Client: The target is a bacterial BrnT family toxin, with this sequence: MFEWDENKNQQNLKKHKISFEEAVEIFDGIVFTAIDERYNYGETREISIGAIQGVVIITVVHTERNGNIRIISARKATPKERRQYYDYLARTT

The starting binder is a nanobody: QLQLVESGGGLVQAGGSMRLSCAASRNIRFFTVGWHRQAPGKQRELVAKIGLSRIDYADSVKGRFTISRDNTKNTVYLQMNSLKVEDTAVYYCAARGPRRENWYWGQGTQVTVSS

Predicted starting complex, target first:
């Protein structure tokens, strides 16, 4: 299921106006996921782009811990990321 | 708004093999997907389920059945080997997102194992 550091959740909510509770809604819908290669994190991290509340496109960084999805950060998608997501939807729907 | 369509069922002799497929209408990578079965007069029972990294089987099918998924095809499979007459049932595919409490269900496919 889901897990996260609650202090990071509160920081993310303050900074990006998105809580991790809200962000995990994307995983019940269509998500575009790629490996996060921006850094060597010592673990595999993934970036998922999806919608919350049916219309708001967000980007979620996550990893897997013991069969759970661990949420690391969440923010609104950039225009480029929104385009990537809509392109993905067109190919899969 | 997830549709699941099972295929691959039919008639097979005891000791035989059969592979069931469950095609989803959208990406199910983060979903828990399971196969359930219901024999006549019995309650529906879980046969196998697959999550992100965890696979679980009913004791009655361990070693004989294998669940797998192909996320590029949005499809989950149930490979059934060493089939027994007792495996005769309607087999249902079910899926649930990681937040949702309810399962989405397919319409089922009949598997009949004859002696």
């Amino acid at each position: 299921m889901f897990e996260w550091d609650e202090n990071k959740n509160q920081q993310n909510l303050k900074k990006h106006k998105i809580s991790f509770e809200e962000a995990v809604e994307i995983f019940d819908g269509i998500v575009f996921t790629a490996i996060d290669e921006r850094y060597n994190y010592g673990e595999t991290r993934e970036i998922s782009i999806g919608a919350i509340q049916g219309v708001v496109i967000i980007t979620v960084v996550h990893t897997e811990r013991n069969g759970n999805i661990r949420i690391i950060s969440a923010r609104k998608a950039t225009p480029k990321e929104r385009r990537q997501y809509y392109d993905y939807l067109a190919r899969t729907t | 708004q997830l549709q699941l369509v099972e295929s691959g069922g039919g008639l097979v002799q005891a000791g035989g093999s059969m592979r069931l497929s469950c095609a989803a209408s959208r990406n199910i990578r983060f979903f828990t997907v399971g196969w359930h079965r219901q024999a006549p007069g019995k309650q529906r029972e879980l046969v196998a389920k697959i999550g992100l990294s965890r696979i679980d089987y009913a004791d009655s099918v361990k070693g004989r059945f294998t669940i797998s998924r192909d996320n590029t095809k949005n499809t989950v499979y149930l490979q059934m080997n060493s089939l027994k007459v007792e495996d005769t049932a309607v087999y249902y595919c079910a899926a649930r997102g990681p937040r949702r409490e309810n399962w989405y269900w397919g319409q089922g496919t009949q598997v009949t194992v004859s002696s």

How does it sit on the target?

Consultant: All the structures and binding outcomes here are computed, and none is measured. Numbering runs sequentially along each chain, without an antibody scheme.

In the binder's CDR1, R26 hydrogen-bonds to the backbone of target D28, N27 hydrogen-bonds to target Y88, and R29 forms a salt bridge with target E46. Binder F30 rests against target F27, V31, T33, H62 and I69. In CDR2, L52 lies against target E64, G67 and I69, while S53 hydrogen-bonds to that same glutamate. In CDR3, P98 meets target F2, F27 and I69, and R99 pairs with target D28.

Client: What does R26Q in CDR1 do?

Consultant: The mutant ranks worse than its parent, meaning the best design so far. Besides bonding to the backbone of target D28, the arginine leans on target I30. Glutamine may be too short to do both, but the mutant has no reliable placement to confirm that.

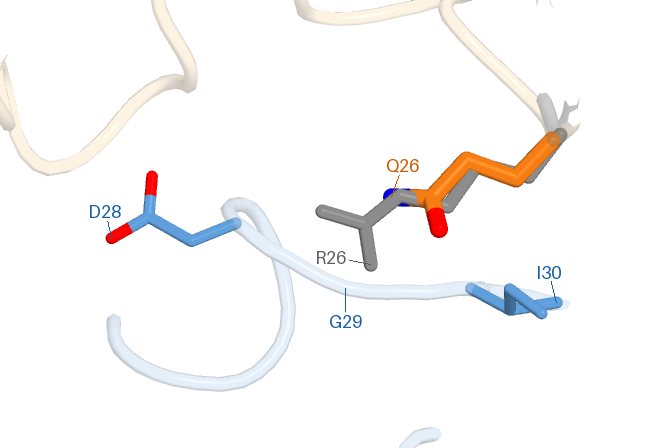
R26Q is overlaid on the parent's pose, with the old side chain gray, the new one orange, and target D28, G29 and I30 blue. Throughout, dashed lines are the polar contacts of just the one model drawn; the discussion ignores those that don't recur across predictions.

Client: And G51F in CDR2?

Consultant: The modelled interface improves, and this mutant becomes the parent. Glycine makes no lasting contact, whereas phenylalanine packs against I69 on a target strand. The ring probably helps by covering more of that hydrophobic side chain.

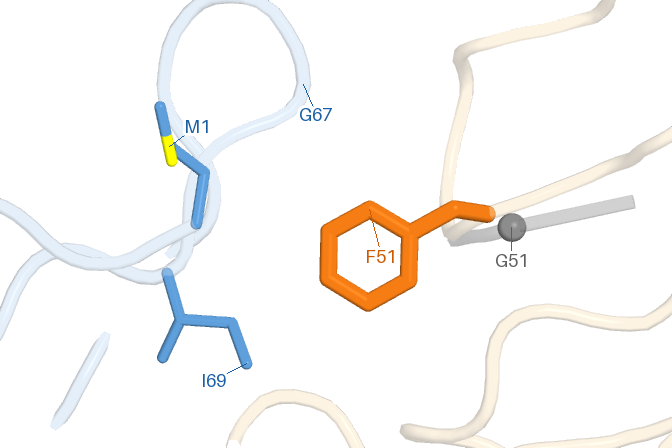
G51F is shown with target M1, G67 and I69.

Client: How does R29W in CDR1 fare?

Consultant: It is expected to be a weaker binder. The salt bridge to target E46 disappears, and tryptophan only grazes that glutamate. A large neutral ring seems a poor replacement for a complementary charge.

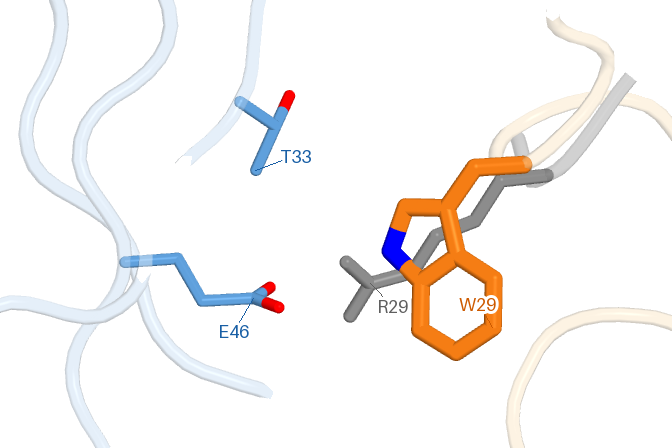
R29W appears beside target T33 and E46.

Client: What about S53R in CDR2?

Consultant: It ranks about level, so the parent stays. The backbone hydrogen bond to target E64 persists, while serine's other hydrogen bond gives way to packing and a salt bridge with the same residue. The two arrangements appear to be worth about the same.

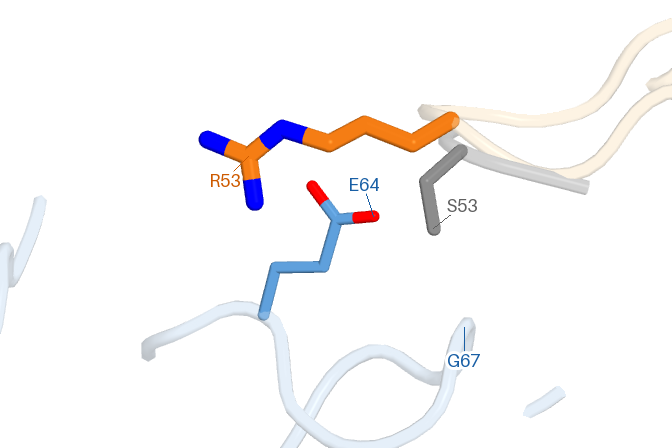
S53R is drawn with target E64 and G67.

Client: What happens with F30V in CDR1?

Consultant: The modelled interface deteriorates sharply. In the parent, phenylalanine spans a largely hydrophobic patch formed by target F27, V31, H62 and I69. With valine, no dependable binding arrangement emerges. Valine is also hydrophobic, so the missing quality is probably the ring's size and reach.

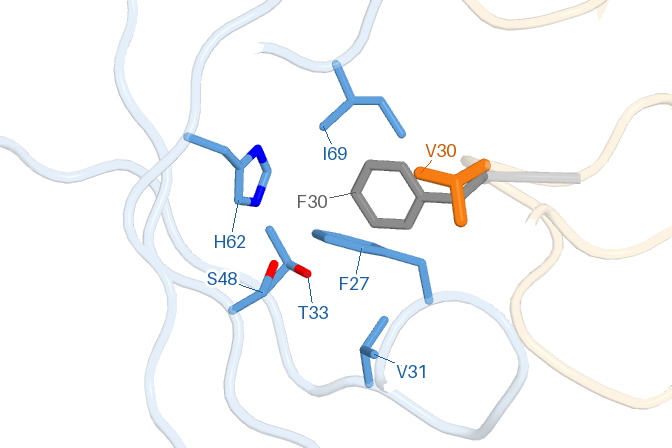
F30V is overlaid on the parent's pose near target F27, V31, H62 and I69.

Client: And L52G in CDR2?

Consultant: That mutant ranks far worse. Leucine lies against target E64 and I69, and with glycine the prediction settles on no clear pose. Removing the side chain presumably costs that packing and may also loosen the loop.

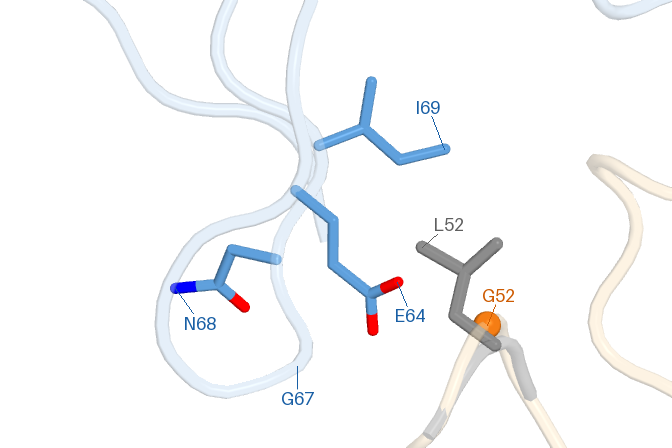
L52G is shown with target E64, G67, N68 and I69.

Client: How does L52N compare?

Consultant: It is roughly tied with the parent and is not carried forward. Asparagine trades leucine's packing for a hydrogen bond to the backbone of target G67. Elsewhere, binder S53 loses its backbone bond to target E64, and binder R99 its salt bridge to target D28. The new bond may offset these losses, suggesting that this position can accept a suitable polar residue.

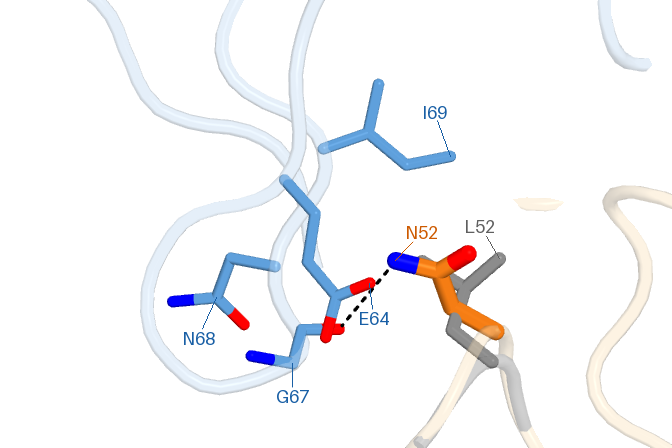
L52N appears among target E64, G67, N68 and I69.

Client: What does R29K give?

Consultant: It is expected to be a much weaker binder. Lysine keeps the positive charge, yet the mutant cannot be placed with confidence. Pairing with target E46 may depend on arginine's longer reach and its flat, hydrogen-bonding guanidinium group.

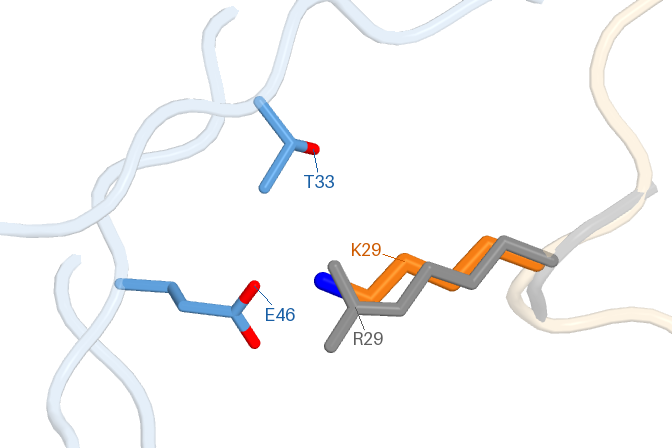
R29K is laid onto the parent's pose beside target T33 and E46.

Client: And R99T in CDR3?

Consultant: The modelled interface improves greatly, making this the new parent. Threonine keeps the packing against target F2, V24 and D28 and the backbone hydrogen bond to D28. It gives up contact with target E25 and replaces the salt bridge to D28 with a hydrogen bond. Meanwhile, binder R100 gains both packing and a salt bridge with that aspartate. The smaller residue plausibly lets its neighbour supply the charge, so that both engage the target.

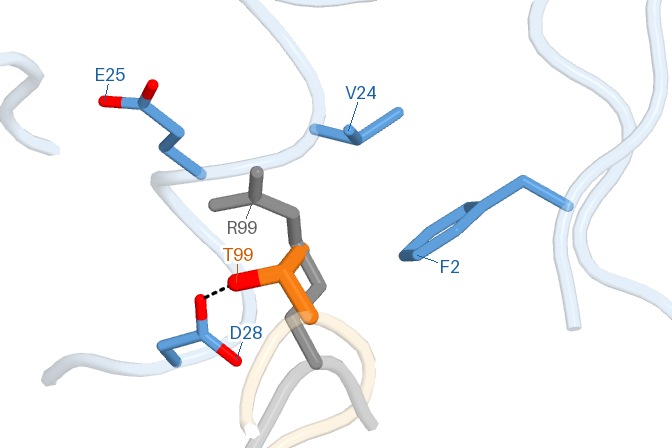
R99T is drawn with target F2, V24, E25 and D28.

Client: Where does R29Y land?

Consultant: It is far inferior by the score. Tyrosine loses the salt bridge to target E46 and finds no stable contact of its own. Binder R26 picks up packing against target G29, which apparently does little to compensate.

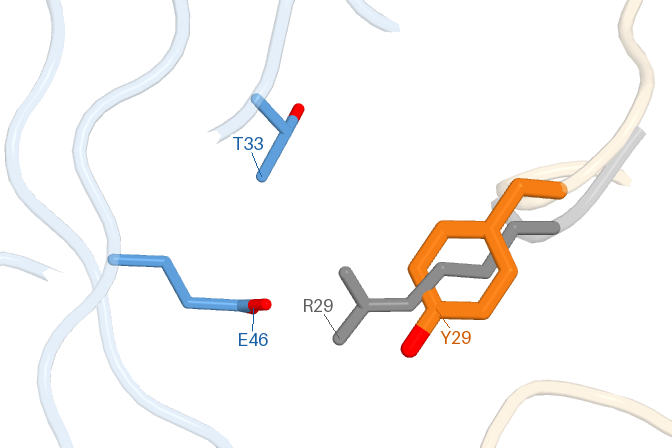
R29Y is shown beside target T33 and E46.

Client: What about F51G, restoring the starting residue?

Consultant: It ranks far worse. In this parent the ring touches target M1 and I69, and glycine holds neither. Binder F30 also loses target V31, and binder S53 its backbone bond to target E64, so the ring may help seat the surrounding residues.

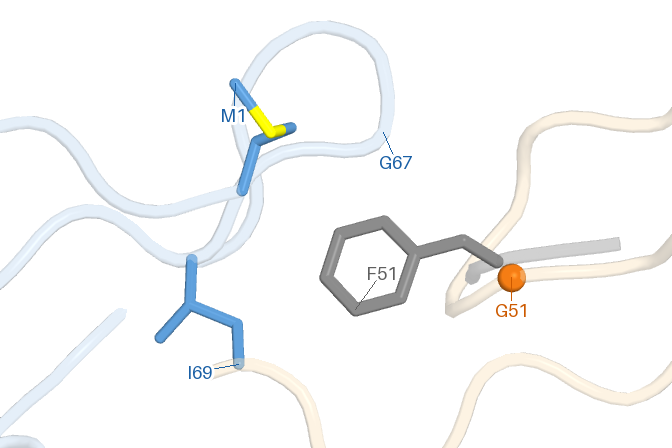
F51G appears with target M1, G67 and I69.

Client: How does P98I in CDR3 do?

Consultant: The modelled interface deteriorates badly. Like proline, isoleucine packs against target F2 and F27, but it exchanges target D28 for I69. Binder F31 loses its contact with D28 too. Proline's constrained backbone may hold the loop in a shape that hydrophobic bulk alone cannot maintain.

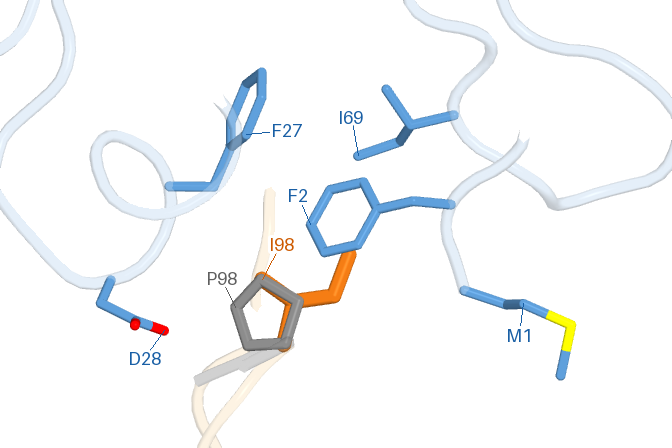
P98I is drawn among target F2, F27, D28 and I69.

Client: And the substitution T32E in CDR1?

Consultant: It is expected to be a stronger binder and takes over as parent. Threonine has no persistent target contact, while glutamate rests against target M1, and binder R26 gains packing against target G29. No new salt bridge appears, so the benefit may come from the longer side chain's reach.

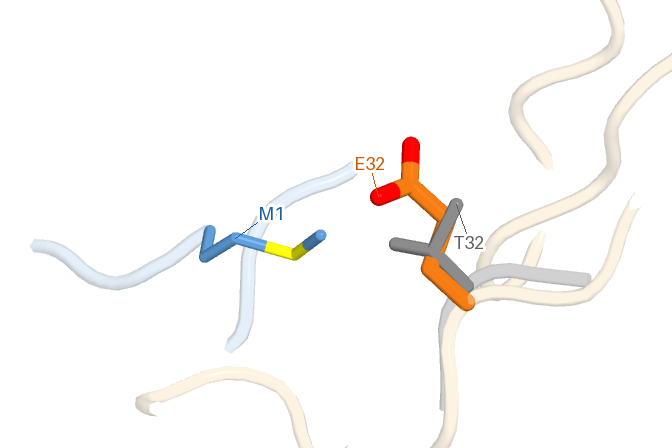
T32E is shown next to target M1.

Client: What follows from R54L in CDR2?

Consultant: The mutant is inferior by the score. Arginine's hydrogen bond to target N68 is replaced by leucine packing against target G67, and binder R26 loses its bond to the backbone of target D28. This polar target loop seems better served by a hydrogen-bonding partner.

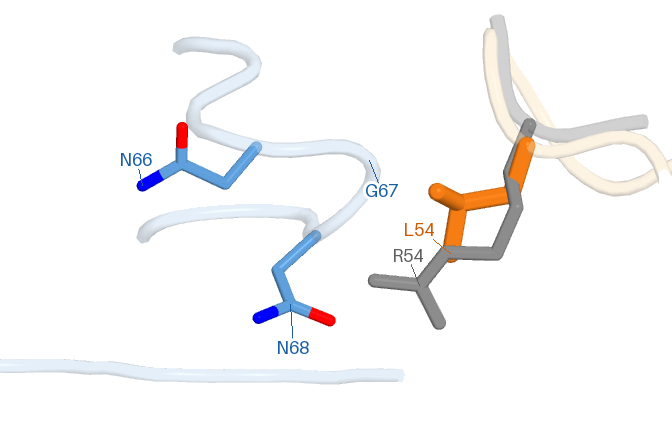
R54L appears beside target N66, G67 and N68.

Client: What about G97Y in CDR3?

Consultant: It ranks much worse. Glycine only brushes target D28, whereas tyrosine packs against it, and binder F30 gains target T33. However, binder R26 loses its hold on the D28 backbone and on target G29, and binder F31 no longer meets D28. The bulky ring probably displaces CDR1 from contacts that matter more than those it adds.

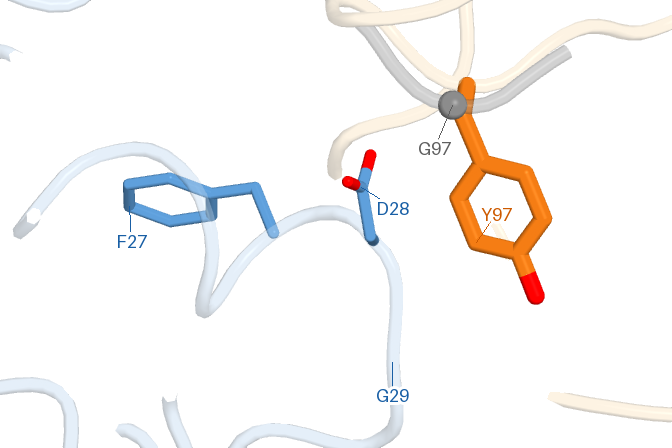
G97Y is drawn with target F27, D28 and G29.

Client: And S53N?

Consultant: The ranking is essentially unchanged, and the parent keeps serine. Asparagine gives up the hydrogen bonds to target E64 and merely skims target G67. The contacts do not explain why that costs so little.

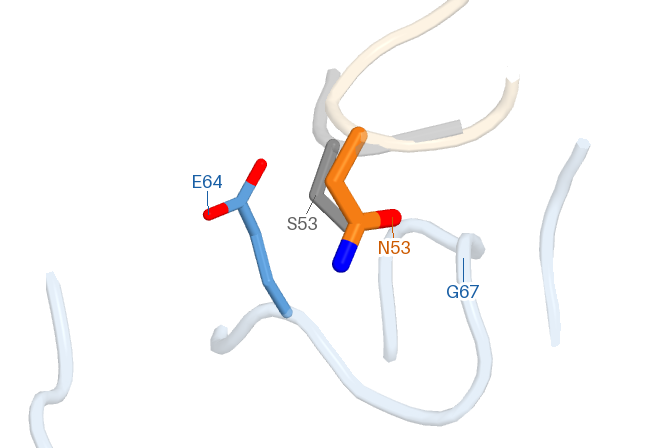
S53N is shown with target E64 and G67.

Client: What does F51G do now that the parent carries E32?

Consultant: Once again, it is expected to be a far weaker binder. The ring's packing against target M1 and I69 vanishes, binder E32 loses M1, and binder R26 loses its contacts with target D28 and G29. A new hydrogen bond from binder S53 to the backbone of target G67 does not appear to make up for this.

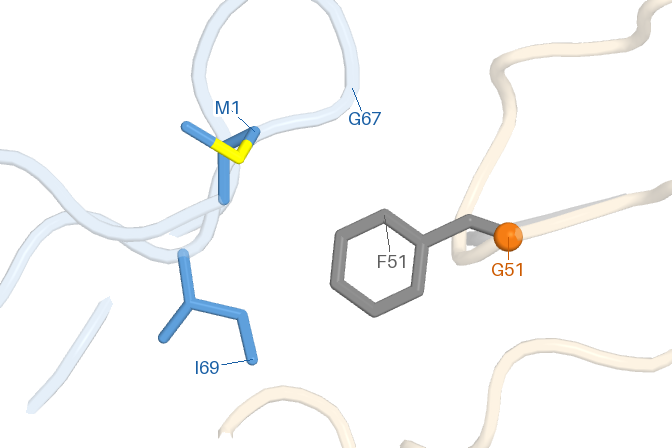
F51G is pictured near target M1, G67 and I69.

Client: How does L52H fare?

Consultant: The modelled interface deteriorates. Histidine retains leucine's packing against target E64 and I69 but not N68, and binder P98 loses touch with target M1. The rigid ring may fit less well than leucine, without supplying the backbone hydrogen bond seen with asparagine.

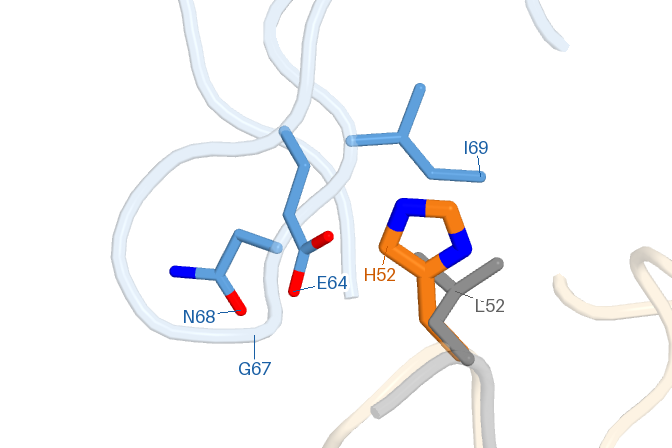
L52H appears with target E64, G67, N68 and I69.

Client: And F30G?

Consultant: It is far inferior by the score. Glycine has no side chain to cover target F27, V31, H62 and I69, and the mutant's pose is uncertain. Together with the valine result, this suggests that the patch needs a large hydrophobic partner.

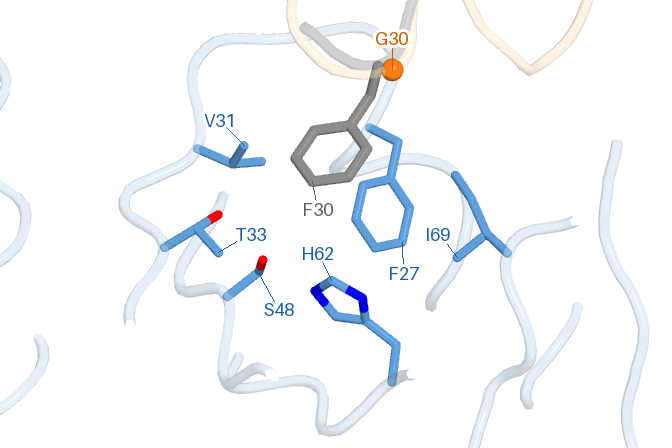
F30G is overlaid on the parent's pose near target F27, V31, H62 and I69.

Client: Which design is best overall?

Consultant: The one carrying G51F, R99T and T32E. It ranks far better than the start, and its interface is predicted with confidence. Its sequence is: QLQLVESGGGLVQAGGSMRLSCAASRNIRFFEVGWHRQAPGKQRELVAKIFLSRIDYADSVKGRFTISRDNTKNTVYLQMNSLKVEDTAVYYCAARGPTRENWYWGQGTQVTVSS

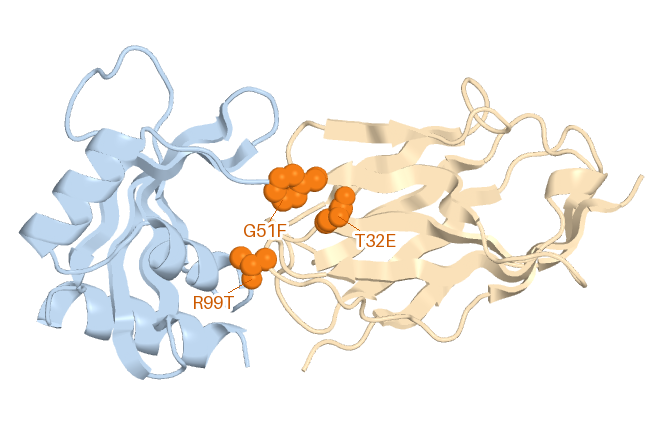
The final complex shows the target in pale blue and the binder in pale orange, with side chains that differ from the start as orange spheres.

Client: So what does this target want from a binder?

Consultant: The predictions favor aromatic rings at binder positions 30 and 51, covering the hydrophobic surface around target I69. They favor arginine at 29 opposite target E46, where lysine, tryptophan and tyrosine all fall short. Around target D28, the preferred binder arrangement has R26 bonding to the backbone, P98 packing alongside, a compact T99 hydrogen-bonding and R100 providing the charge. Binder E32 adds reach toward target M1, and binder R54 supplies a hydrogen bond to target N68.

There is some freedom in CDR2: serine, arginine and asparagine rank alike at 53, as do leucine and asparagine at 52. The predictions argue against shrinking either aromatic residue, putting glycine or histidine at 52, swapping the proline for isoleucine, or adding bulk at 97. A new contact seems worthwhile only when it outweighs those it disturbs.